Student: The target is coenzyme PQQ synthesis protein D from Eubacteriales.

Target sequence: MKIKEGFILRKIAGEDIVVPIGNNIADFNGVIRLNESAGFLWKTLQEEISKEDLISSLIKEYEIDETLATKDVEGFLSILEEHKAIEGI

Starting nanobody, numbered sequentially: QVQLVESGGGLVQTGGSLRLSCAASGRTPGLFSMGWFRQAPGKEREFVSSIEWGDGETFYANSVKGRFTISRDNAKNTVYLQMNSLKAEDTAVYYCAALEIVTGEDGLPTAKNYWGQGTQVTVSS

Here is the predicted structure of the unmutated complex.
């Protein structure tokens, strides 16, 4: 799994948001807003990674249990898939 | 609300040049990017070029790199596409597109996209 090219992170009105550039502006309506943990997942997904390794990385970074980490990762991947921002899912 | 008005299309010979323009009407304080897409008969719409409104960073499809140049005039909310060394495969309807960052119903930033009506570019051999 990896973030597709052509999505950039910007801070606008105090919010960290992901916006499309280039080819992706055609099919994108809305933005992806990132809190701190979503920002970590976004950075980690800049390189190819398995779902299991992504969950493990979140557990290690935030010292949370596996159930919460799995829920957060799956929720974030669902948002990325809805916006067509992720490949290899 | 933003309206996009394209101009500059036409008939040109292979190796020729055209300049497209697209003006965004109305007040557009949240304008984030503008660009060009094209659709040839029987093909899907494809990306050509875009420019970010803030920093002026440009993006090009590989098929047009070195031949096409995108530019902007911030005072006129207008984007231009200079098309040089035109080829038969550049024949298409060219659409202007814009992305605007606006305040959503929840009071947080969101994005909206807009499309022009298209302008025909025909490159004859």
């Amino acid at each position: 799994m990896k973030i597709k090219e052509g999505f950039i992170l910007r801070k606008i009105a105090g919010e960290d948001i992901v916006v499309p550039i280039g080819n992706n502006i055609a099919d994108f309506n809305g933005v992806i807003r990132l809190n701190e943990s979503a920002g970590f997942l976004w950075k980690t997904l800049q390189e190819e990674i398995s779902k299991e390794d992504l969950i493990s990385s979140l557990i290690k970074e935030y010292e949370i249990d596996e159930t919460l980490a799995t829920k957060d990762v799956e929720g974030f991947l669902s948002i990325l898939e809805e916006h067509k921002a992720i490949e290899g899912i | 609300q933003v309206q996009l008005v394209e101009s500059g299309g036409g008939l040109v010979q292979t190796g020729g040049s055209l300049r497209l323009s697209c003006a965004a009407s109305g007040r557009t304080p949240g304008l984030f990017s503008m660009g060009w897409f094209r659709q040839a008969p029987g093909k899907e719409r494809e990306f050509v070029s875009s420019i970010e409104w803030g920093d002026g960073e440009t993006f090009y499809a590989n098929s047009v790199k070195g031949r096409f140049t995108i530019s902007r005039d911030n005072a006129k909310n207008t984007v231009y596409l200079q098309m040089n060394s035109l080829k038969a495969e550049d024949t298409a309807v060219y659409y202007c597109a814009a992305l605007e960052i606006v305040t959503g119903e929840d009071g947080l930033p969101t994005a909206k996209n807009y499309w022009g009506q298209g302008t025909q570019v025909t490159v004859s051999s």

Every structure and effect on binding here is a computer prediction, not a measurement. What does D55T, in the binder's CDR2, do?

Tutor: It is predicted to be harmless, though no help. D55 only grazes the target's R10, and threonine makes no lasting contact, so that negative charge seems to contribute little. The starting design remains the current lead.

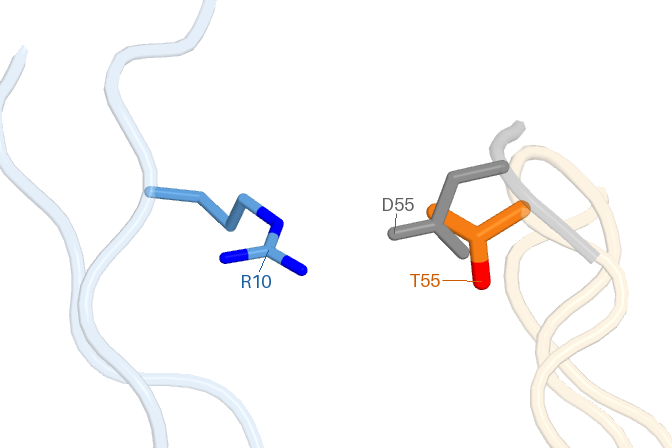
D55T near the target's R10, with the old side chain gray, the new one orange and target residues blue. In every panel, a dashed line is a polar contact in that particular model; a bond that most other predictions lack is treated as absent in the text.

Student: What about N113W, in CDR3?

Tutor: That is predicted to impair binding. N113 hydrogen-bonds to the backbone of the target's A26, whereas the tryptophan variant cannot be placed reliably on the target. The large ring may not fit, but that is a guess. We keep N113.

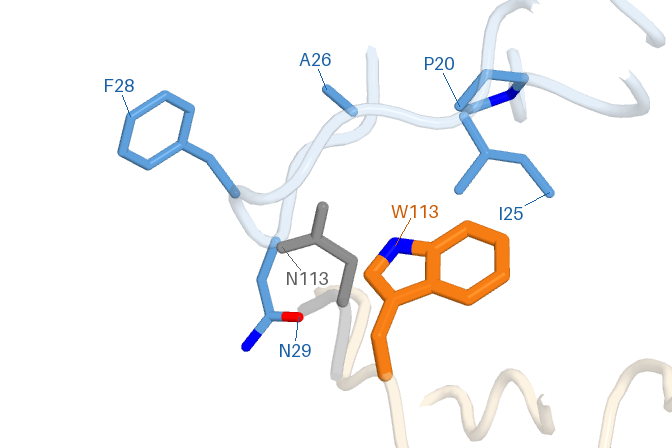
N113W with the target's I25, A26 and F28.

Student: How does S50E, in CDR2, fare?

Tutor: Predicted binding is about the same. Serine only brushes the target's G22, while glutamate hydrogen-bonds to that residue's backbone and lies against neighboring I21. Elsewhere, contacts come and go: the binder's E57 gains a salt bridge to the target's R10, but its F37 leaves the target's A26. These shifts may cancel out, and the mutation is not kept.

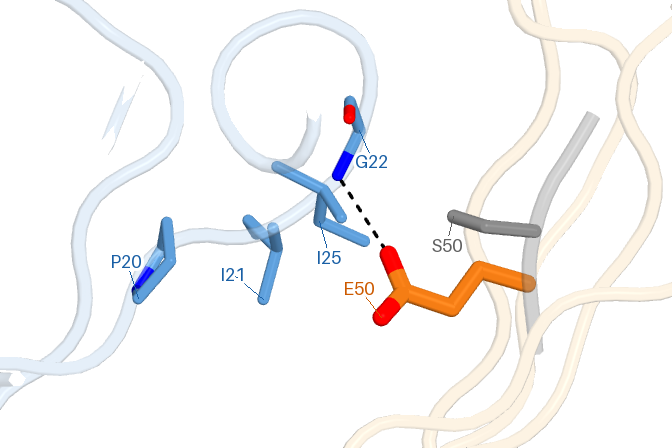
S50E beside the target's I21 and G22.

Student: And N113L?

Tutor: The modelled interaction gets stronger. Leucine gives up the hydrogen bond to the target's A26 and nestles against its I25 and F28. The binder's L99 and A111 also reach that phenylalanine, although its W115 loses touch with the target's A26. Burying this greasy patch is probably worth more than the polar bond. This variant becomes the current lead.

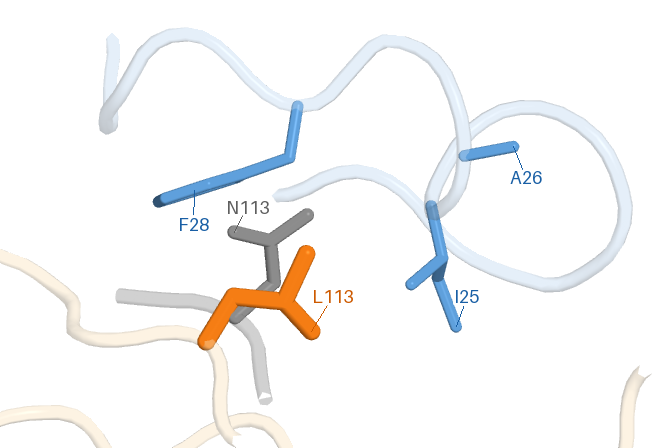
N113L with the target's I25, A26 and F28.

Student: What happens if we add F59R, in CDR2?

Tutor: It is predicted to boost binding. Like phenylalanine, arginine rests against the target's I21, but it also brings a positive charge near the target's R10, which would normally be unfavorable. The binder's E57 forms a salt bridge with that arginine and may offset the repulsion. That bridge also appears with S50E to no benefit, however, so the contacts don't clearly explain the gain. F59R joins the current lead.

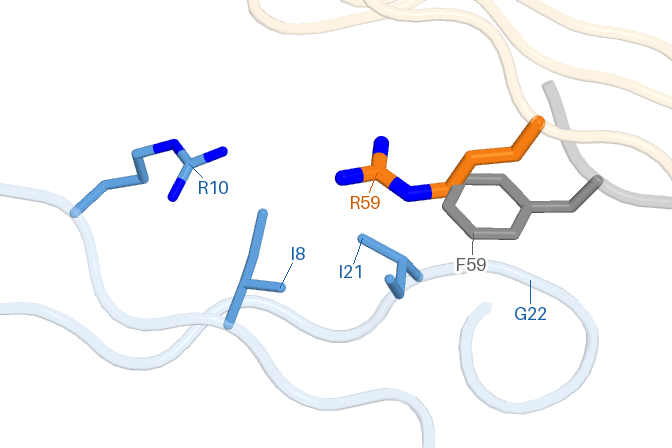
F59R near the target's R10 and I21.

Student: What does I101L do in CDR3?

Tutor: It is predicted to improve binding. Isoleucine touches the target's I12, and leucine reaches both I12 and V19 on that strand. The two side chains are equal in size, but leucine branches farther from the backbone, which may suit this nonpolar surface. Nearby, the binder's L99 gains contact with the target's P20, while its E52 loses a salt bridge to the target's R10. We carry I101L forward.

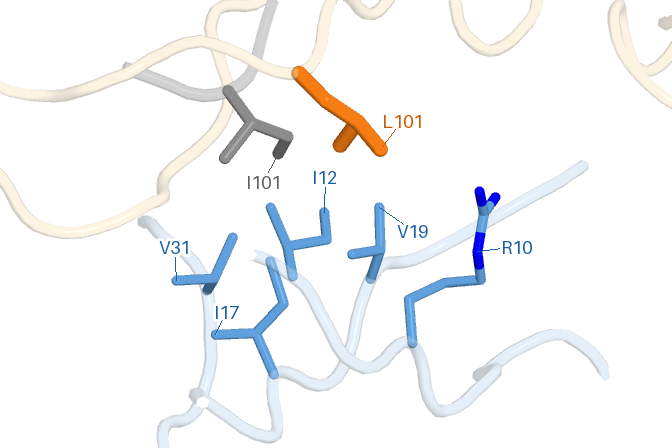
I101L with the target's I12 and V19.

Student: How about P109V, farther along CDR3?

Tutor: The modelled interaction gets weaker. Proline sits against the target's I12, E15 and I17, and its backbone hydrogen-bonds to the target's R33. Valine retains only the I17 contact. Proline's ring restricts the backbone, so it may hold the loop in a shape that fits these strands. P109 stays.

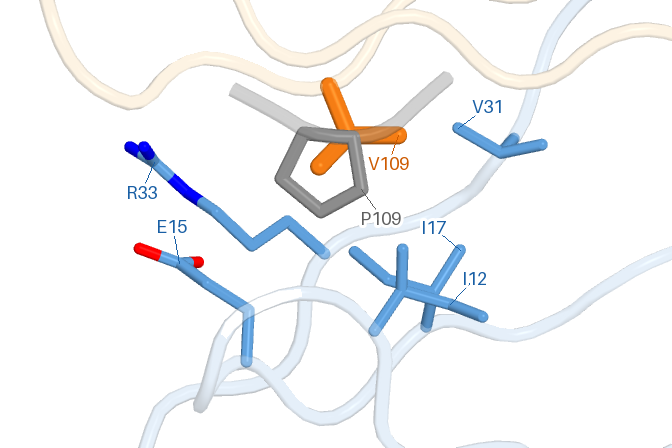
P109V among the target's I12, E15, I17 and R33.

Student: What is the outcome of L113Y?

Tutor: It is predicted to diminish binding sharply. Leucine fits against the target's I25 and F28, but with tyrosine the binder has no dependable placement. Together with the tryptophan variant, this suggests there is little room for a bulky aromatic ring. The current lead keeps leucine.

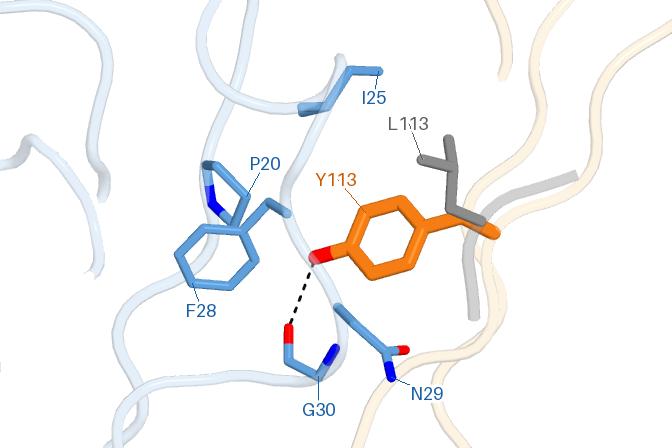
L113Y near the target's I25 and F28.

Student: And P109L?

Tutor: That is predicted to be harmful. Leucine preserves the backbone hydrogen bond to the target's R33 and the contact with its I12, but loses its E15 and I17. The binder's L101 also slips off the target's V19. Apparently a larger hydrophobic side chain cannot replace proline's shape, so we leave the mutation out.

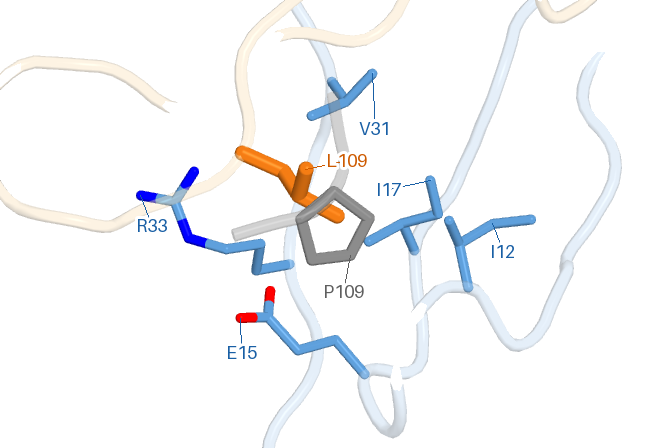
P109L with the target's I12, E15, I17 and R33.

Student: What about L108I, next door in CDR3?

Tutor: The modelled interaction gets much weaker. Leucine touches the target's E15 and R33, and isoleucine only the latter. The binder's F32, F37 and L99 lose contacts too. Branching next to the backbone may shorten the side chain's reach or disturb the loop, though the contacts don't fully account for so large a drop. The current lead is unchanged.

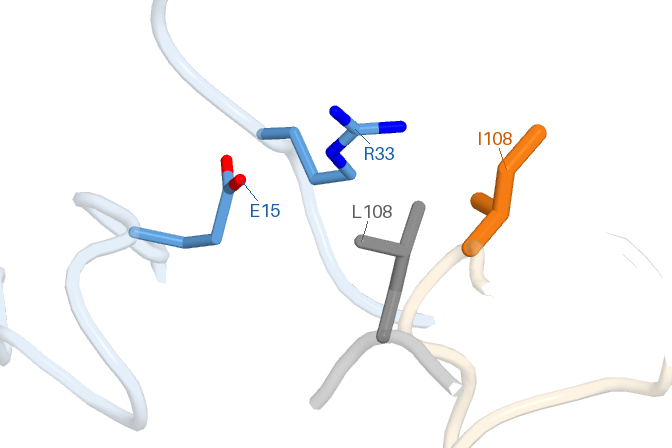
L108I beside the target's E15 and R33.

Student: How does L101T compare with the current lead?

Tutor: It is predicted to impair binding. Threonine still meets the target's I12 but no longer reaches its V19, and contacts elsewhere are unchanged. A shorter, more polar side chain probably covers this hydrophobic surface less well. L101 stays.

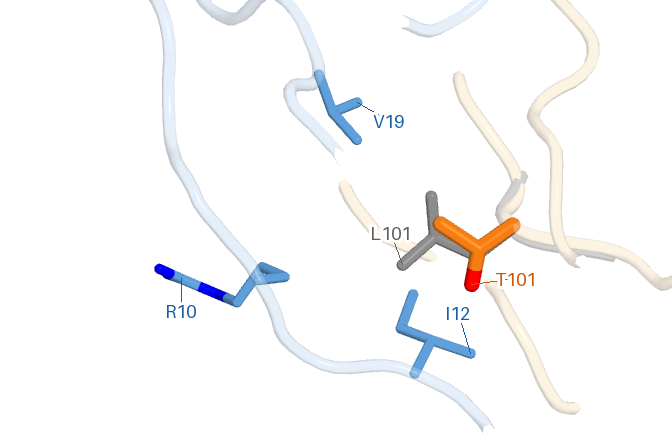
L101T with the target's I12 and V19.

Student: What does L113Q do?

Tutor: It is predicted to diminish binding. Glutamine hydrogen-bonds to the backbone of the target's I25 and F28 in place of leucine's nonpolar contacts with them. The binder's L99 and A111 also let go of that phenylalanine. As with the original asparagine, polar bonds seem a poor exchange for a hydrophobic cluster, so L113 is retained.

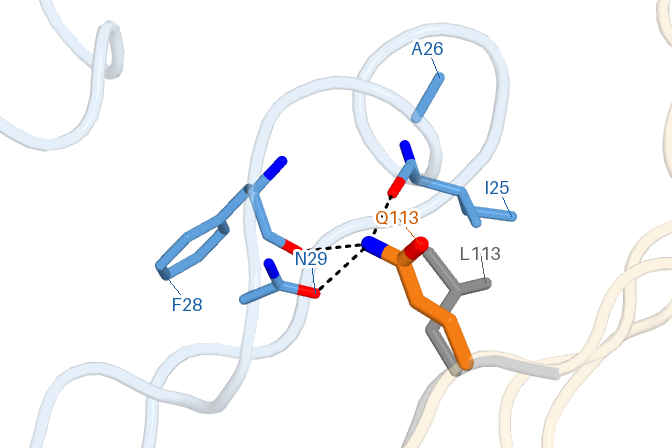
L113Q beside the target's I25 and F28.

Student: And L108R?

Tutor: This mutation is predicted to be helpful. Arginine keeps leucine's contacts with the target's E15 and R33 and adds a salt bridge to the glutamate. Its long, flexible chain can lie along the surface while presenting a charged tip. That charge is also close to the target's positive R33, but the attraction appears to outweigh the repulsion. This variant is now the current lead.

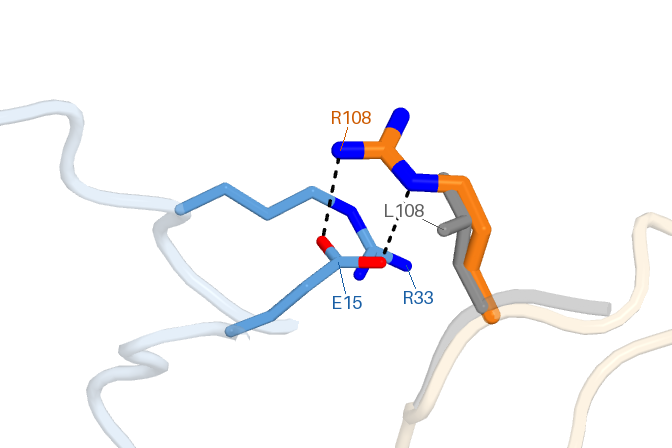
L108R with the target's E15 and R33.

Student: With R108 in place, what does P109V do?

Tutor: It is predicted to impair binding severely. Here valine keeps the contacts with the target's I12 and I17 and the backbone hydrogen bond to its R33, but misses its E15. The binder's L99 also comes away from the target's V19 and P20. Every replacement tried for proline loses the E15 contact and disturbs other residues, which suggests that the ring helps position the loop. We keep P109.

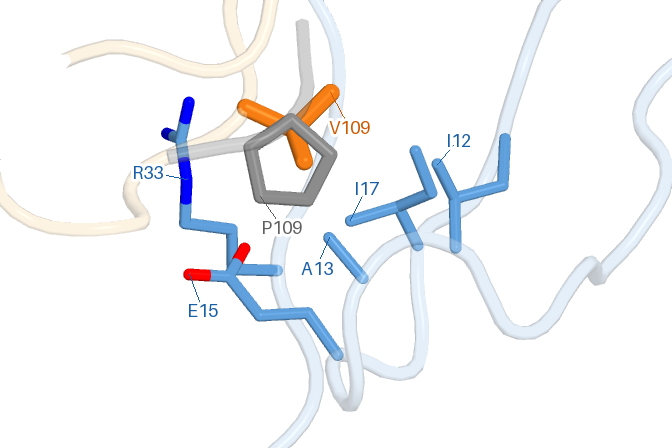
P109V with the target's I12, E15, I17 and R33.

Student: What about K112R, also in CDR3?

Tutor: Predicted binding is essentially unchanged. Neither lysine nor arginine makes a persistent contact with the target, and the swap preserves the charge, so there is little for it to alter. It is not carried forward.

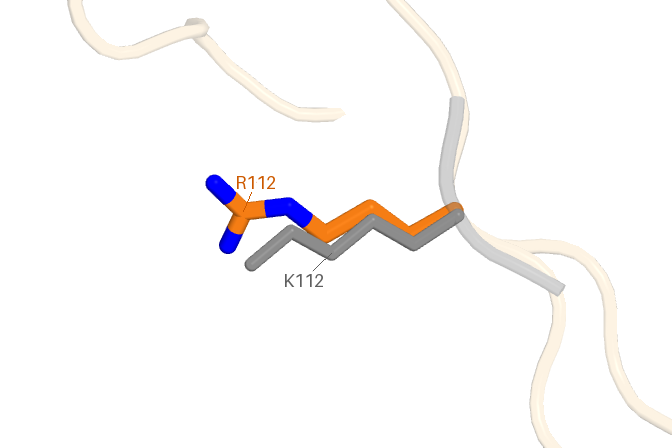
K112R, with no target residue close enough to be drawn.

Student: What happens with L101I, restoring the starting residue?

Tutor: The modelled interaction weakens. In the current lead, L101 rests on the target's V19, whereas isoleucine touches its I12 instead. The binder's L99 loses that valine as well. Isoleucine and threonine both branch next to the backbone and both miss the target's V19, so leucine's reach is the likely advantage. Leucine stays.

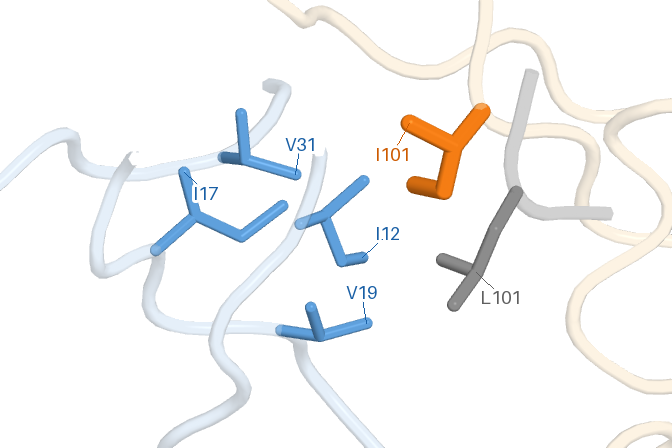
L101I near the target's I12 and V19.

Student: How does G104N, in CDR3, turn out?

Tutor: It is predicted to be neutral. Glycine has no regular contact with the target, and asparagine merely skims the target's R33. The loop seems to tolerate a side chain here without gaining from it, so the current lead stands.

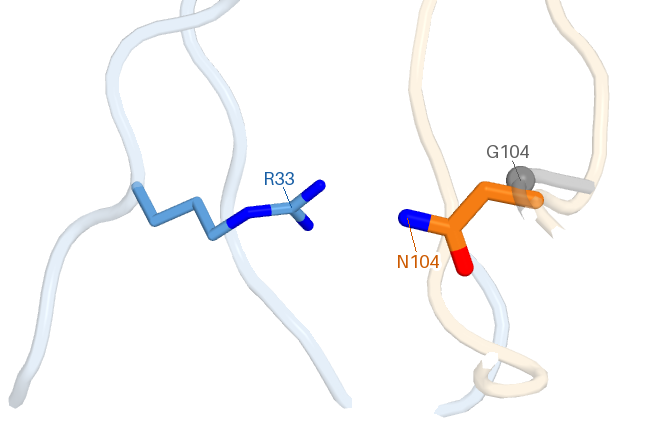
G104N near the target's R33.

Student: And W53I, in CDR2?

Tutor: The modelled interaction stays about as strong. Neither tryptophan nor isoleucine engages the target consistently, which probably explains why such a change in size matters so little. We keep W53.

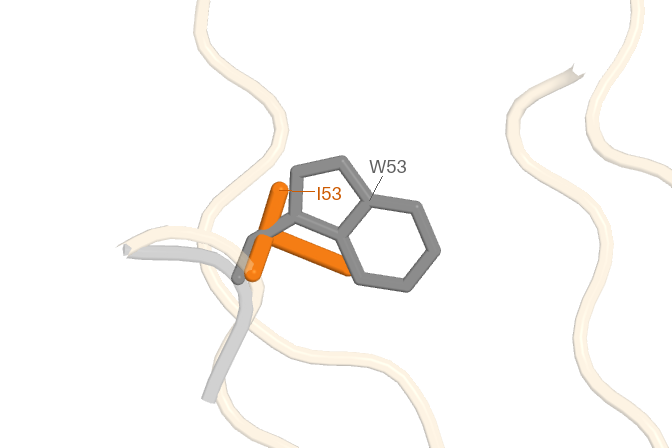
W53I, with no target residue near enough to be shown.

Student: Which design comes out best overall?

Tutor: The one carrying F59R, I101L, L108R and N113L. It is predicted to bind far better than the starting nanobody, and its modelled interface is moderately confident.

Final sequence: QVQLVESGGGLVQTGGSLRLSCAASGRTPGLFSMGWFRQAPGKEREFVSSIEWGDGETRYANSVKGRFTISRDNAKNTVYLQMNSLKAEDTAVYYCAALELVTGEDGRPTAKLYWGQGTQVTVSS

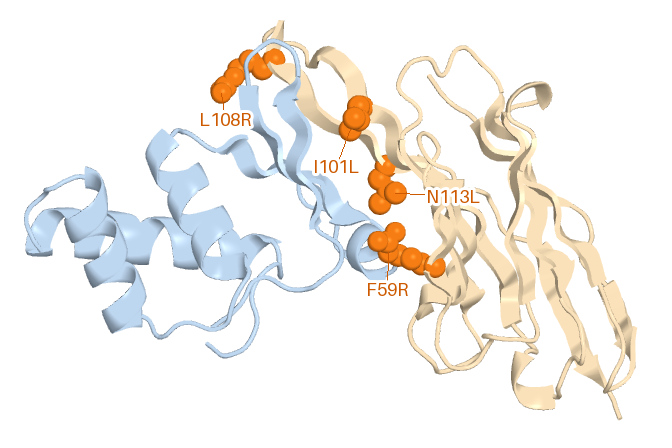
The final complex, with the target pale blue, the binder pale orange and the side chains that differ from the start as orange spheres.

Student: So what does this target want from a binder?

Tutor: The predictions favor well-fitted hydrophobic side chains, mostly in CDR3, with a well-placed charge. At binder position 113 they favor leucine, which covers the target's I25 and F28 with help on the phenylalanine from the binder's L99 and A111. Position 101 also suits leucine, reaching the target's V19. Position 109 needs proline, among the residues tried, against the target's I12, E15 and I17. Position 108 does best with arginine, paired with the target's E15. In CDR2, arginine is preferred to phenylalanine at 59, beside the target's I21, for reasons that remain unclear.

The binder's F32 in CDR1 covers the target's I8, R10, V19 and I21, while framework residues F37, F47 and W115 meet the target's G22, N23 and A26. These, like the binder's L99 and A111, are never mutated here, so their preferences are unknown.

The predictions argue against bulky aromatics or polar amides at binder position 113, isoleucine or threonine at 101, isoleucine at 108, and valine or leucine at 109. The mutations tried at 50, 53, 55, 104 and 112 make little predicted difference. Overall, close nonpolar fit appears to count for more on this surface than extra hydrogen bonds to the target's backbone.